The target is a bacterial surface antigen (D15) domain-containing protein from Triticeae, or possibly one domain of it: MVIAAVVCHSGSRGVNLSRLSLGVEINEPTTSKWTSGTSVKFEHIRPVNNDGRSIARDHEGFPLTCSGNLHDNMIILKQESGYADVKDNSFLRVNFQMEQGLPLVPKSLTFNRVKCAVSKGIKLGPTFLVTSLTGGSIVGDMAPYQAFAIGGLGSVRGYGEGAVGSGRLCLIGNCEYTVPLAKNLEGSLFMDCGSDLGSARHVPGNPALRQGKPGFGVGFGYGVHFNTDIGQIRVDYAMNAFSRKTFYFSINTGGAGS

The starting binder is a nanobody: QVQLVESGGGLVQAGGTLKLSCAASGSIQQLDTLAWYRQAPGKQRELVASIYIYGGIYYADSVKGRFTISKDNAENTLYLRMNSLKPEDTAVYYCKANSNMFGEPKDYWGQGTQVTVSS

In silico complex, binder last:
């Protein structure tokens, strides 16, 4: 059992989110192939400008919160589950997350948000192929910042974050083929696709967050991965269906020593 | 919640062999990366070797050819076999695991096991 309070900031288009979370997490006993965790948390979310001041509307007068106030409050029951079956030459992994916004205090958001990801990996001699499918859905109360942003690293490469679409639904597919090139060096080929399933029109707030986005995207490319003492450094080069090219740099740390 | 417990450390003479074990409280199949770190007195903690659930294995240059990382999914255990040990390998060795579910990384650390290599 873990009790934690966390304050985080994130943002786009000159609007950041200040998120205060306070809650309790219980991790259930893990079986050989299953893990699960349950948490109940209170979240207080404030859109803020670059000066850190709370704002309820963007520059064009559209709401940034579900409540219409400077903040949204949520009491969230969250369930996360994982299944993994690893064999000599393959693996199957299924991850599930559900968040239920509970109507326990006045003006708290009432919603259901689910995400599911399935990954299948296959070892082909010295090489490895991973395919993944991720789906997400949110029903009920929604603020603009809760939409599923499709595009970017971890989603559909070749697009900027959210550039494919931003909606109440998402479906994202990833395929990556990895080849050992040398000691501590791997090369990869990948193809990503994703869709908001036409759900962007059901997202409240500024339509410019969704305007001009295709709602479906395909990206492909190649990368080089370096296994180093600070973690795996990944450099990916991607092109989307419109021949736009994007360069990604990331570090997947192995738990970051101090 | 995964808990990691290291064992197999001790005192060994230079040129000797040790095998470290890291037992996990749950399935290591749920974890994306498993690793061994070490911290010598007065130095920062450094990565020794790592293994991703599928894909690459990393060895630091200082241990390459002498150390072997491996895992046993059925026993939920990570191993580090250390051959040709040198006095500079003396350190507290830590087991580390990482998972990342829906872009939310979680790190787990063991308490450490002392390895001392005498000349």
């Amino acid at each position: 059992m873990v009790i934690a309070a966390v304050v985080c900031h994130s943002g786009s288009r000159g609007v950041n989110l200040s998120r205060l979370s306070l809650g309790v997490e219980i991790n259930e006993p893990t079986t050989s192939k299953w893990t699960s965790g349950t948490s109940v948390k209170f979240e207080h979310i404030r859109p803020v400008n670059n000066d850190g001041r709370s704002i309820a509307r963007d520059h064009e007068g559209f709401p940034l919160t579900c409540s219409g106030n400077l903040h949204d409050n949520m009491i969230i029951l969250k369930q996360e589950s994982g299944y993994a079956d690893v064999k000599d030459n393959s693996f199957l992994r299924v991850n599930f997350q559900m968040e239920q916004g509970l109507p326990l205090v006045p003006k708290s958001l009432t919603f259901n948000r689910v995400k599911c990801a399935v990954s299948k990996g296959i070892k082909l001699g010295p090489t490895f192929l991973v395919t993944s499918l991720t789906g997400g859905s949110i029903v009920g109360d929604m603020a603009p910042y809760q939409a599923f942003a499709i595009g970017g690293l971890g989603s559909v490469r070749g697009y900027g974050e959210g550039a494919v679409g931003s909606g109440r639904l998402c479906l994202i597919g990833n395929c990556e083929y990895t080849v050992p090139l040398a000691k501590n060096l791997e090369g990869s080929l990948f193809m990503d696709c994703g869709s908001d399933l036409g759900s962007a029109r059901h997202v409240p707030g500024n339509p410019a967050l969704r305007q001009g986005k295709p709602g479906f995207g395909v990206g492909f490319g190649y990368g080089v991965h370096f296994n180093t003492d600070i973690g795996q450094i990944r450099v990916d080069y991607a092109m989307n269906a419109f021949s736009r090219k994007t360069f990604y740099f990331s570090i997947n740390t192995g738990g970051a020593g101090s | 919640q995964v808990q990691l417990v290291e064992s197999g450390g001790g005192l060994v003479q230079a040129g000797g062999t040790l095998k470290l074990s890291c037992a996990a409280s749950g399935s290591i199949q749920q974890l994306d990366t498993l690793a061994w770190y070490r911290q010598a007195p007065g130095k920062q903690r450094e990565l020794v070797a790592s293994i991703y659930i599928y894909g690459g294995i990393y060895y630091a240059d200082s241990v390459k050819g002498r150390f072997t990382i491996s895992k046993d999914n059925a026993e939920n255990t990570l191993y580090l076999r250390m051959n040709s040990l040198k006095p500079e390998d003396t350190a507290v060795y830590y087991c580390k695991a990482n998972s990342n579910m829906f872009g939310e990384p979680k790190d787990y650390w063991g308490q450490g096991t002392q390895v001392t290599v005498s000349s």

The site consists of target strands and nearby loops. The nanobody's CDR1 loop sits by target S32, V86 and R93, CDR2 reaches F91, F128 and N227, and CDR3 lies across the strands carrying N95 and K115. Residues are numbered sequentially along each chain, not by an antibody scheme, and all mutations are in the binder. Every structure and outcome here comes from computation, not from experiment.

What happens with Y to W at position 52, in CDR2?

Prediction: The candidate ranks about the same, so the starting design stays. Y52 has no consistent partner, and the larger tryptophan only grazes target N252. Binder T33 and N98 pick up contacts with target G254, to no clear benefit.

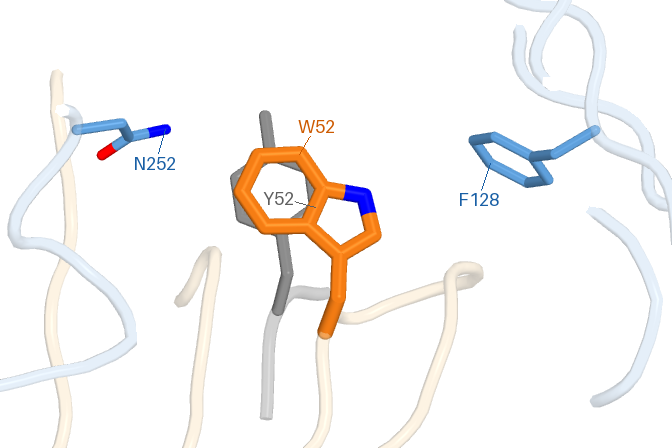
Y to W at position 52, with the old side chain gray, the new one orange, and target F128 and N252 blue. Here and below, any dashes link polar atoms that lie close in one sampled model; the text follows the consensus of the predictions, so the two can differ.

How does F to N at position 102, in CDR3, fare?

Prediction: It ranks far worse than the start. F102 rests against two target stretches, N95 to Q97 and K115 to A117. A small polar amide probably cannot replace that broad ring, and the binder can no longer be placed reliably.

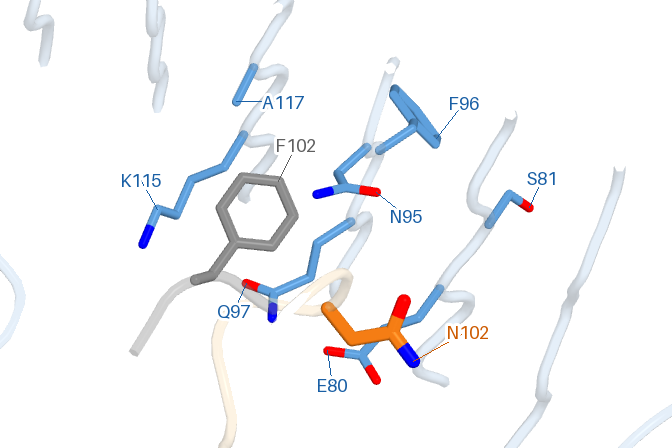
F to N at position 102, overlaid on the earlier pose by target N95, F96 and K115.

What about F to Y at position 102?

Prediction: The calculation strongly disfavors it. Tyrosine keeps the ring and adds only a hydroxyl, yet no trustworthy complex emerges. The spot F102 occupies may lack room for that group, or a hydrogen-bond partner to offset burying it.

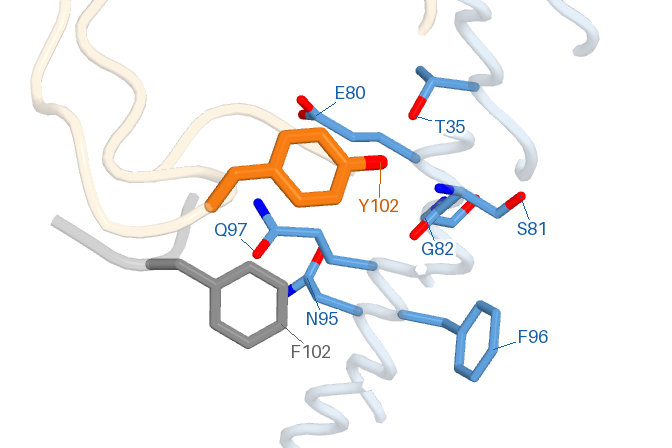
F to Y at position 102, near target E80, N95 and Q97.

And F to S at position 102?

Prediction: This is expected to be a much weaker binder, and F102 stays. The binding geometry becomes uncertain, plausibly because serine offers almost none of the ring's nonpolar surface.

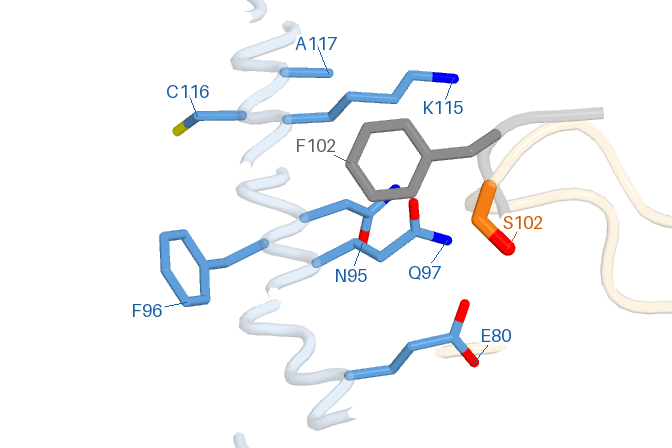
F to S at position 102, overlaid on the earlier pose by target F96, C116 and A117.

What comes of pairing Y to V at position 58 with Y to F at position 59, in CDR2?

Prediction: The ranking hardly moves, and neither is kept. Y58 lies against target N184, N227, T228 and D229, whereas valine only brushes the first two. F59 loses tyrosine's faint contact with target N184. The contacts do not explain why these losses cost so little.

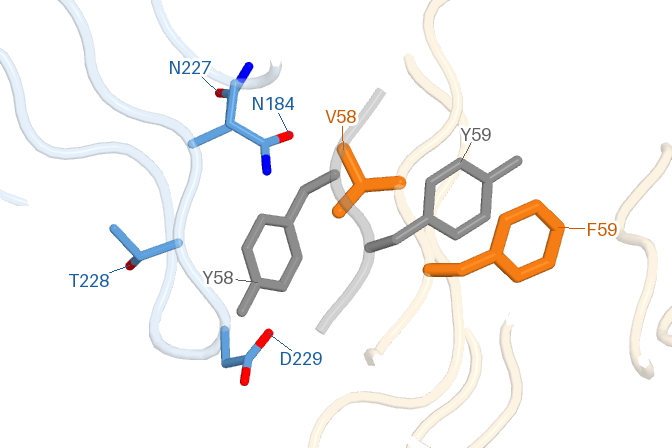
Y to V at position 58 and Y to F at position 59, beside target N184, N227 and D229.

What do Y to T at position 54, in CDR2, and N to H at position 98, in CDR3, do together?

Prediction: The modelled interaction gets stronger, and both carry forward. The smaller T54 keeps contact with target F128 but gives up F91. H98 skims target N252, where asparagine also skimmed T253.

The binder repositions: its L47 forms a backbone-to-backbone hydrogen bond with target D229, its Y58 also bonds to D229, and its I53 meets target R93. The new fit may supply the gain, but neither mutation can be credited alone.

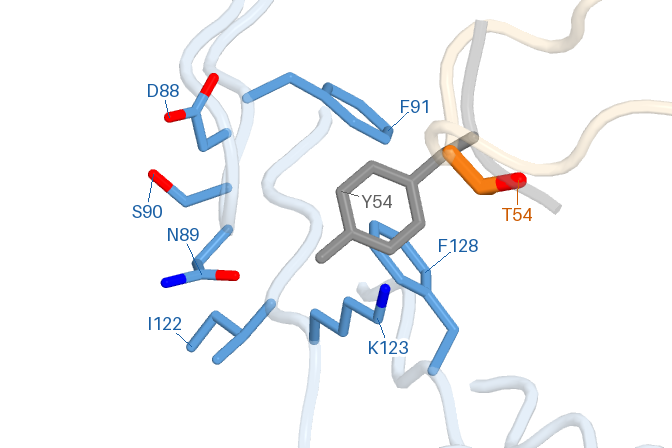
Y to T at position 54, near target F91 and F128.

Where does Y to N at position 52 lead?

Prediction: It ranks higher and becomes the best design so far. In the repositioned binder, Y52 hydrogen-bonds to target N227, while the shorter asparagine has no regular partner. Elsewhere, binder Q30 gains a hydrogen bond to target N95, so the benefit may be indirect.

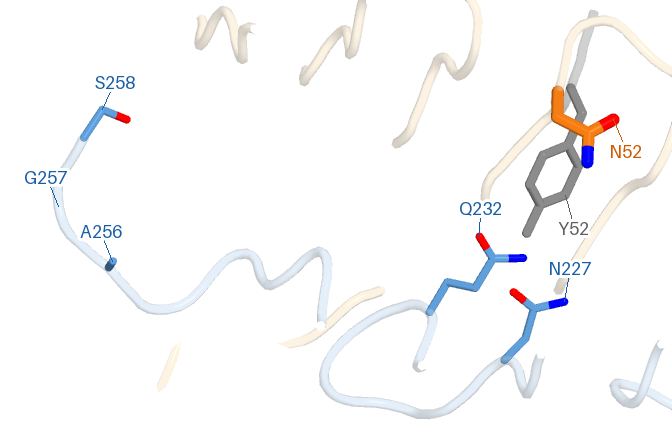
Y to N at position 52, near target N227 and Q232.

How about Q to N at position 30, in CDR1, with G to D at position 103, in CDR3?

Prediction: The pair ranks worse and is dropped. Q30 nestles against target T35, G82 and A84 and hydrogen-bonds with Y83, R93 and N95. Asparagine, one carbon shorter, manages only a hydrogen bond to target T35.

D103 gains a salt bridge to target K78 and hydrogen bonds to E80 and Q97, but brings its negative charge close to that of E80, and the binder shifts. Lost reach, repulsion or both could outweigh the new bonds.

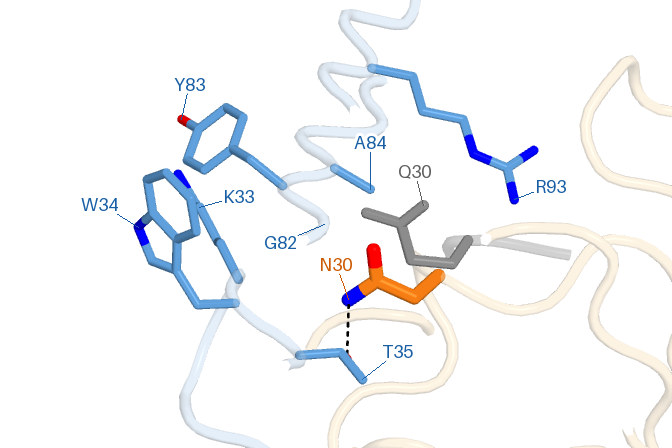
Q to N at position 30, among target T35, Y83 and R93.

What follows from M to I at position 101, in CDR3?

Prediction: The calculation favors it, and I101 is kept. Both side chains lean on target N95, so the contacts offer no explanation. One possibility is that branched, less flexible isoleucine steadies the loop beside binder F102.

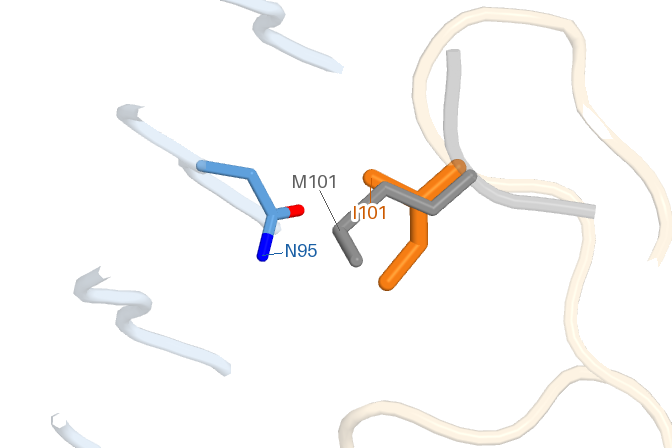
M to I at position 101, beside target N95.

What is the effect of S to D at position 27, in CDR1, plus N to D at position 52 and T to I at position 54?

Prediction: The candidate ranks far below the best design so far. D27 trades serine's hydrogen bond to the target S32 backbone for contact with T30. D52 stays unengaged, and I54 reaches target F91 as well as F128. The binder shifts, losing the backbone bond between its L47 and target D229. Two added acids without salt-bridge partners may be costly.

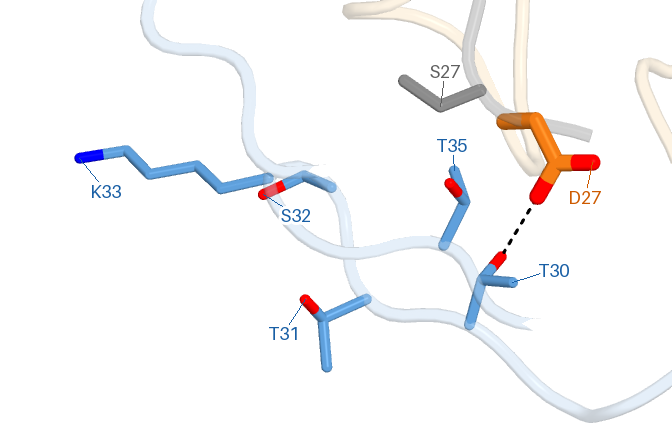
S to D at position 27, near target T30 and S32.

How does the binder respond to Y to A at position 58, I to S at position 101 and F to V at position 102?

Prediction: The modelled interaction gets much weaker. Smaller side chains replace those that met target N184 and N227 to D229 (position 58), N95 (101) and the patch around F96 (102), and no dependable placement remains. Losing F102 is a likely cause given the single mutations there, though the others may contribute.

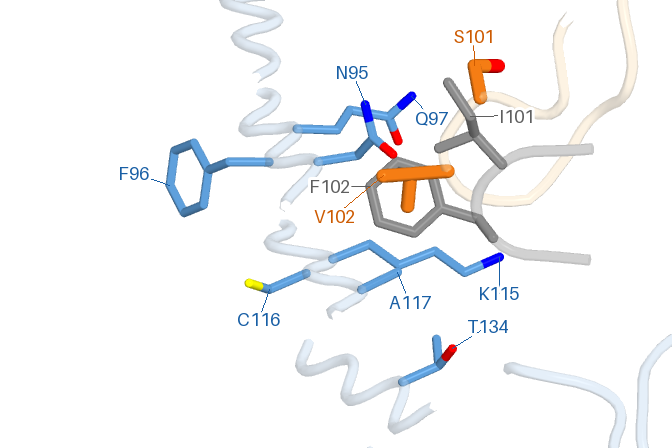
F to V at position 102 and I to S at position 101, near target N95, F96 and K115.

What about S to N at position 50, in CDR2, with G to P at position 103?

Prediction: This ranks far lower. Position 50 has no lasting contact either way. G103 only grazes target G154, whereas proline presses on E25 and N27 in a shifted complex, where binder Q29 and Q30 lose hydrogen bonds to the target S32 and Y83 backbones. Proline's rigid ring may forbid a loop shape that glycine allows.

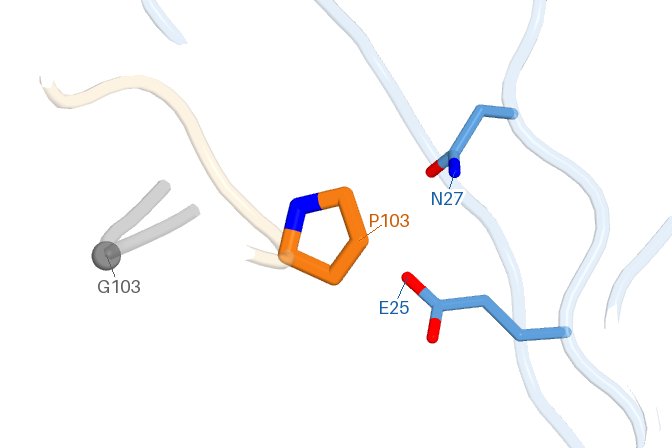
G to P at position 103, by target E25 and N27, with the old binder overlaid on the new pose.

What results from Y to F at position 58, F to Y at position 102 and G to D at position 103?

Prediction: A far weaker binder is expected. Its placement is too uncertain for new contacts to be read. F58 lacks the hydroxyl that can hydrogen-bond to target D229, and D103 adds charge where glycine skimmed target G154. Y102 may suffice to explain the drop, since it ranks far worse on its own.

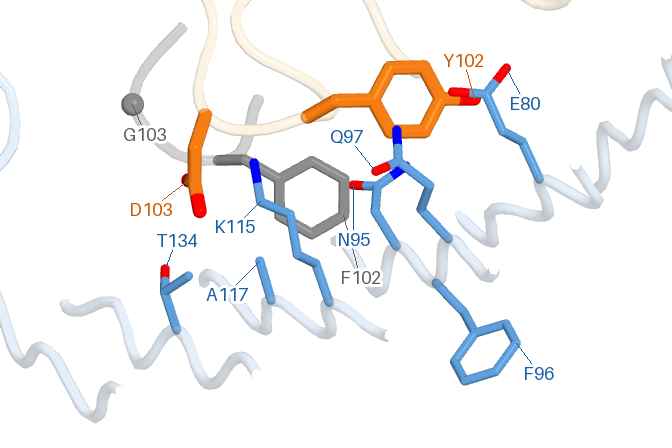
F to Y at position 102 and G to D at position 103, overlaid on the earlier pose by target E80, Q97 and K115.

How do Q to Y at position 29 and Q to V at position 30, in CDR1, fare with I to K at position 53, in CDR2?

Prediction: They are heavily disfavored by the calculation. Y29 loses glutamine's hydrogen bonds to the target S32 and V86 backbones. V30 has no amide to sustain glutamine's network and merely brushes target V86 and R93. I53 lies against target V86, F91 and R93, whereas lysine puts a positive charge beside that arginine. The binder shifts, and any of these changes could contribute.

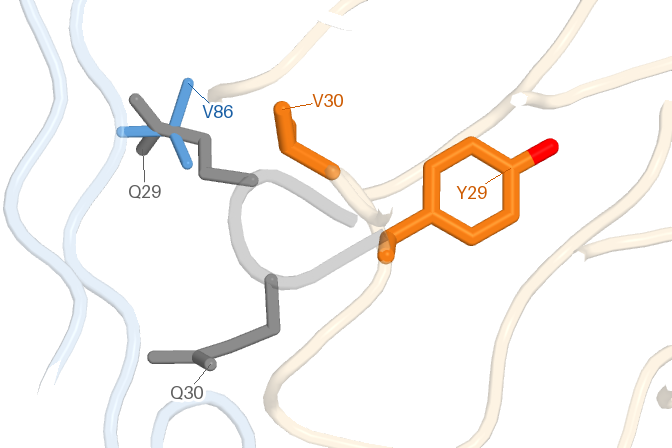
Q to V at position 30 and Q to Y at position 29, by target V86, with the old binder overlaid on the new pose.

What happens in CDR1 with Q to D at position 29, D to F at position 32 and T to I at position 33?

Prediction: The ranking is far worse, leaving the best design so far unchanged. No reliable complex is found. Aspartate's side chain cannot donate glutamine's hydrogen bonds to the target backbone, and phenylalanine cannot replace the salt bridge from binder D32 to target R93. Those losses seem likelier causes than replacing T33, which has no stable partner.

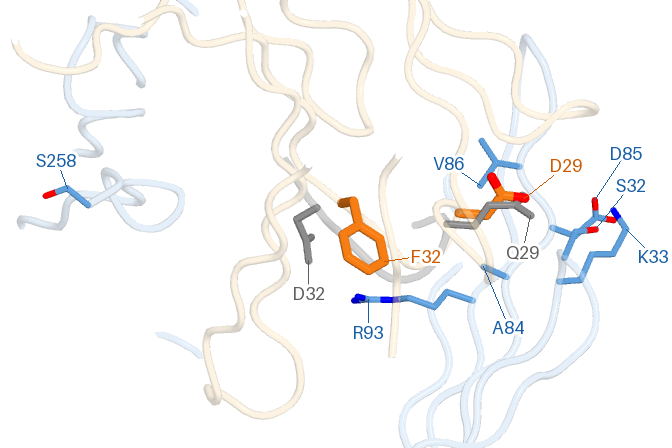
Q to D at position 29 and D to F at position 32, near target S32, V86 and R93.

How about L to V at position 31, in CDR1, with G to S at position 103?

Prediction: The modelled interaction gets far weaker, and neither mutation is kept. L31 only skims target R93, and the shorter valine loses even that. Where glycine just brushes target G154, S103 hydrogen-bonds to target K78 and E80.

The binder shifts, however, and although its Q30 gains a hydrogen bond to the target K33 backbone, its Q29 and Q30 lose those to the target S32 and Y83 backbones. A side chain at 103 may draw the binder into a poorer fit, but the effects of the two mutations cannot be separated.

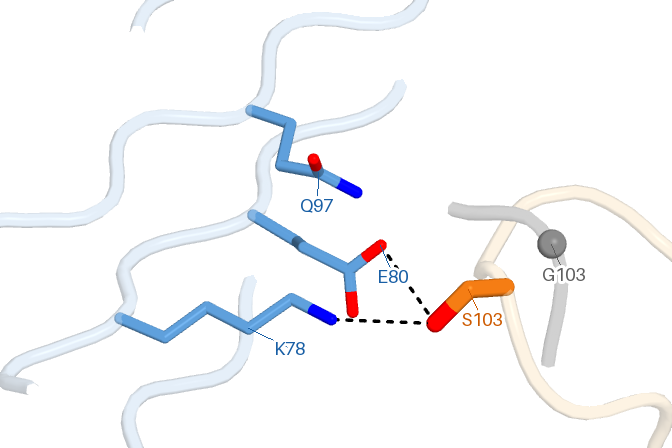
G to S at position 103, by target K78, E80 and Q97, with the old binder overlaid on the new pose.

What comes of L to F at position 31 and T to R at position 33, in CDR1, with N to K at position 52?

Prediction: The candidate ranks better, and all three are kept. F31, like leucine, only grazes target R93. The other two positions were unengaged, but now R33 lightly meets target N227, Q232 and N252, and K52 forms a salt bridge with target E186. Target R93 also exchanges contact with binder I53 for closer contact with binder Q30. The charge pair is an appealing explanation, though it is not tested alone.

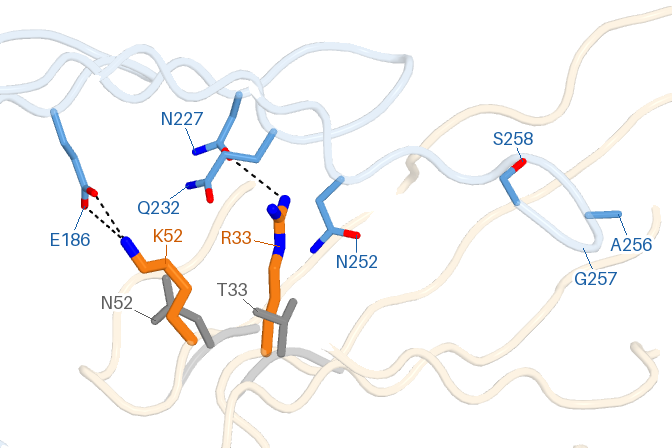
T to R at position 33 and N to K at position 52, near target E186, N227 and N252.

The overall best design carries F31, R33, K52, T54, H98 and I101, ranks far better than the start, and has a confidently predicted interface: QVQLVESGGGLVQAGGTLKLSCAASGSIQQFDRLAWYRQAPGKQRELVASIKITGGIYYADSVKGRFTISKDNAENTLYLRMNSLKPEDTAVYYCKAHSNIFGEPKDYWGQGTQVTVSS

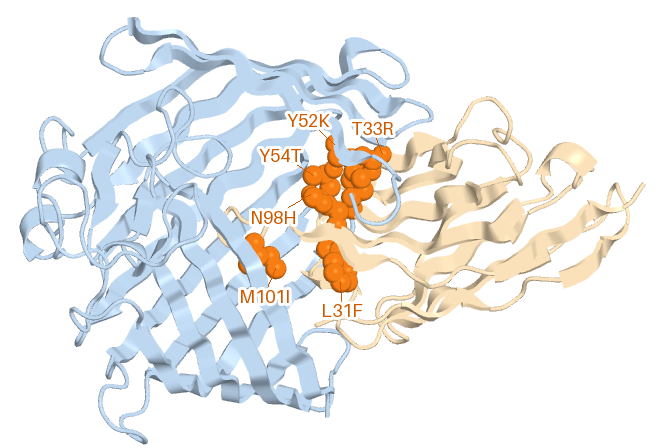
The whole final complex, with the target pale blue, the binder pale orange, and side chains that differ from the start as orange spheres.

What does this target want? The predictions most clearly favor phenylalanine at binder position 102, spread across the strands carrying target F96 and C116. Even tyrosine is a poor substitute. Isoleucine is preferred to methionine at 101, and glycine looks safest at 103, although its replacements are only tried alongside other mutations.

In CDR1, the favored designs keep S27, Q29 and Q30 for hydrogen bonds to the target backbone, and acidic D32 opposite target R93. In CDR2, they feature nonpolar I53 against target V86 and F91, a small T54 by target F128 and, in the best design, positive K52 at target E186. Framework L47 bonds to target D229 through its backbone. These preferences rest on combined mutations and modelled contacts. Binder Y58 also bonds to target D229, though valine is tolerated there in the starting design.

The predictions argue against replacing F102, stripping CDR1 of its long amides or its acid, and introducing like charges beside target E80 or R93. They favor adding contacts only while the CDR1 hydrogen bonds and the F102 ring stay in place.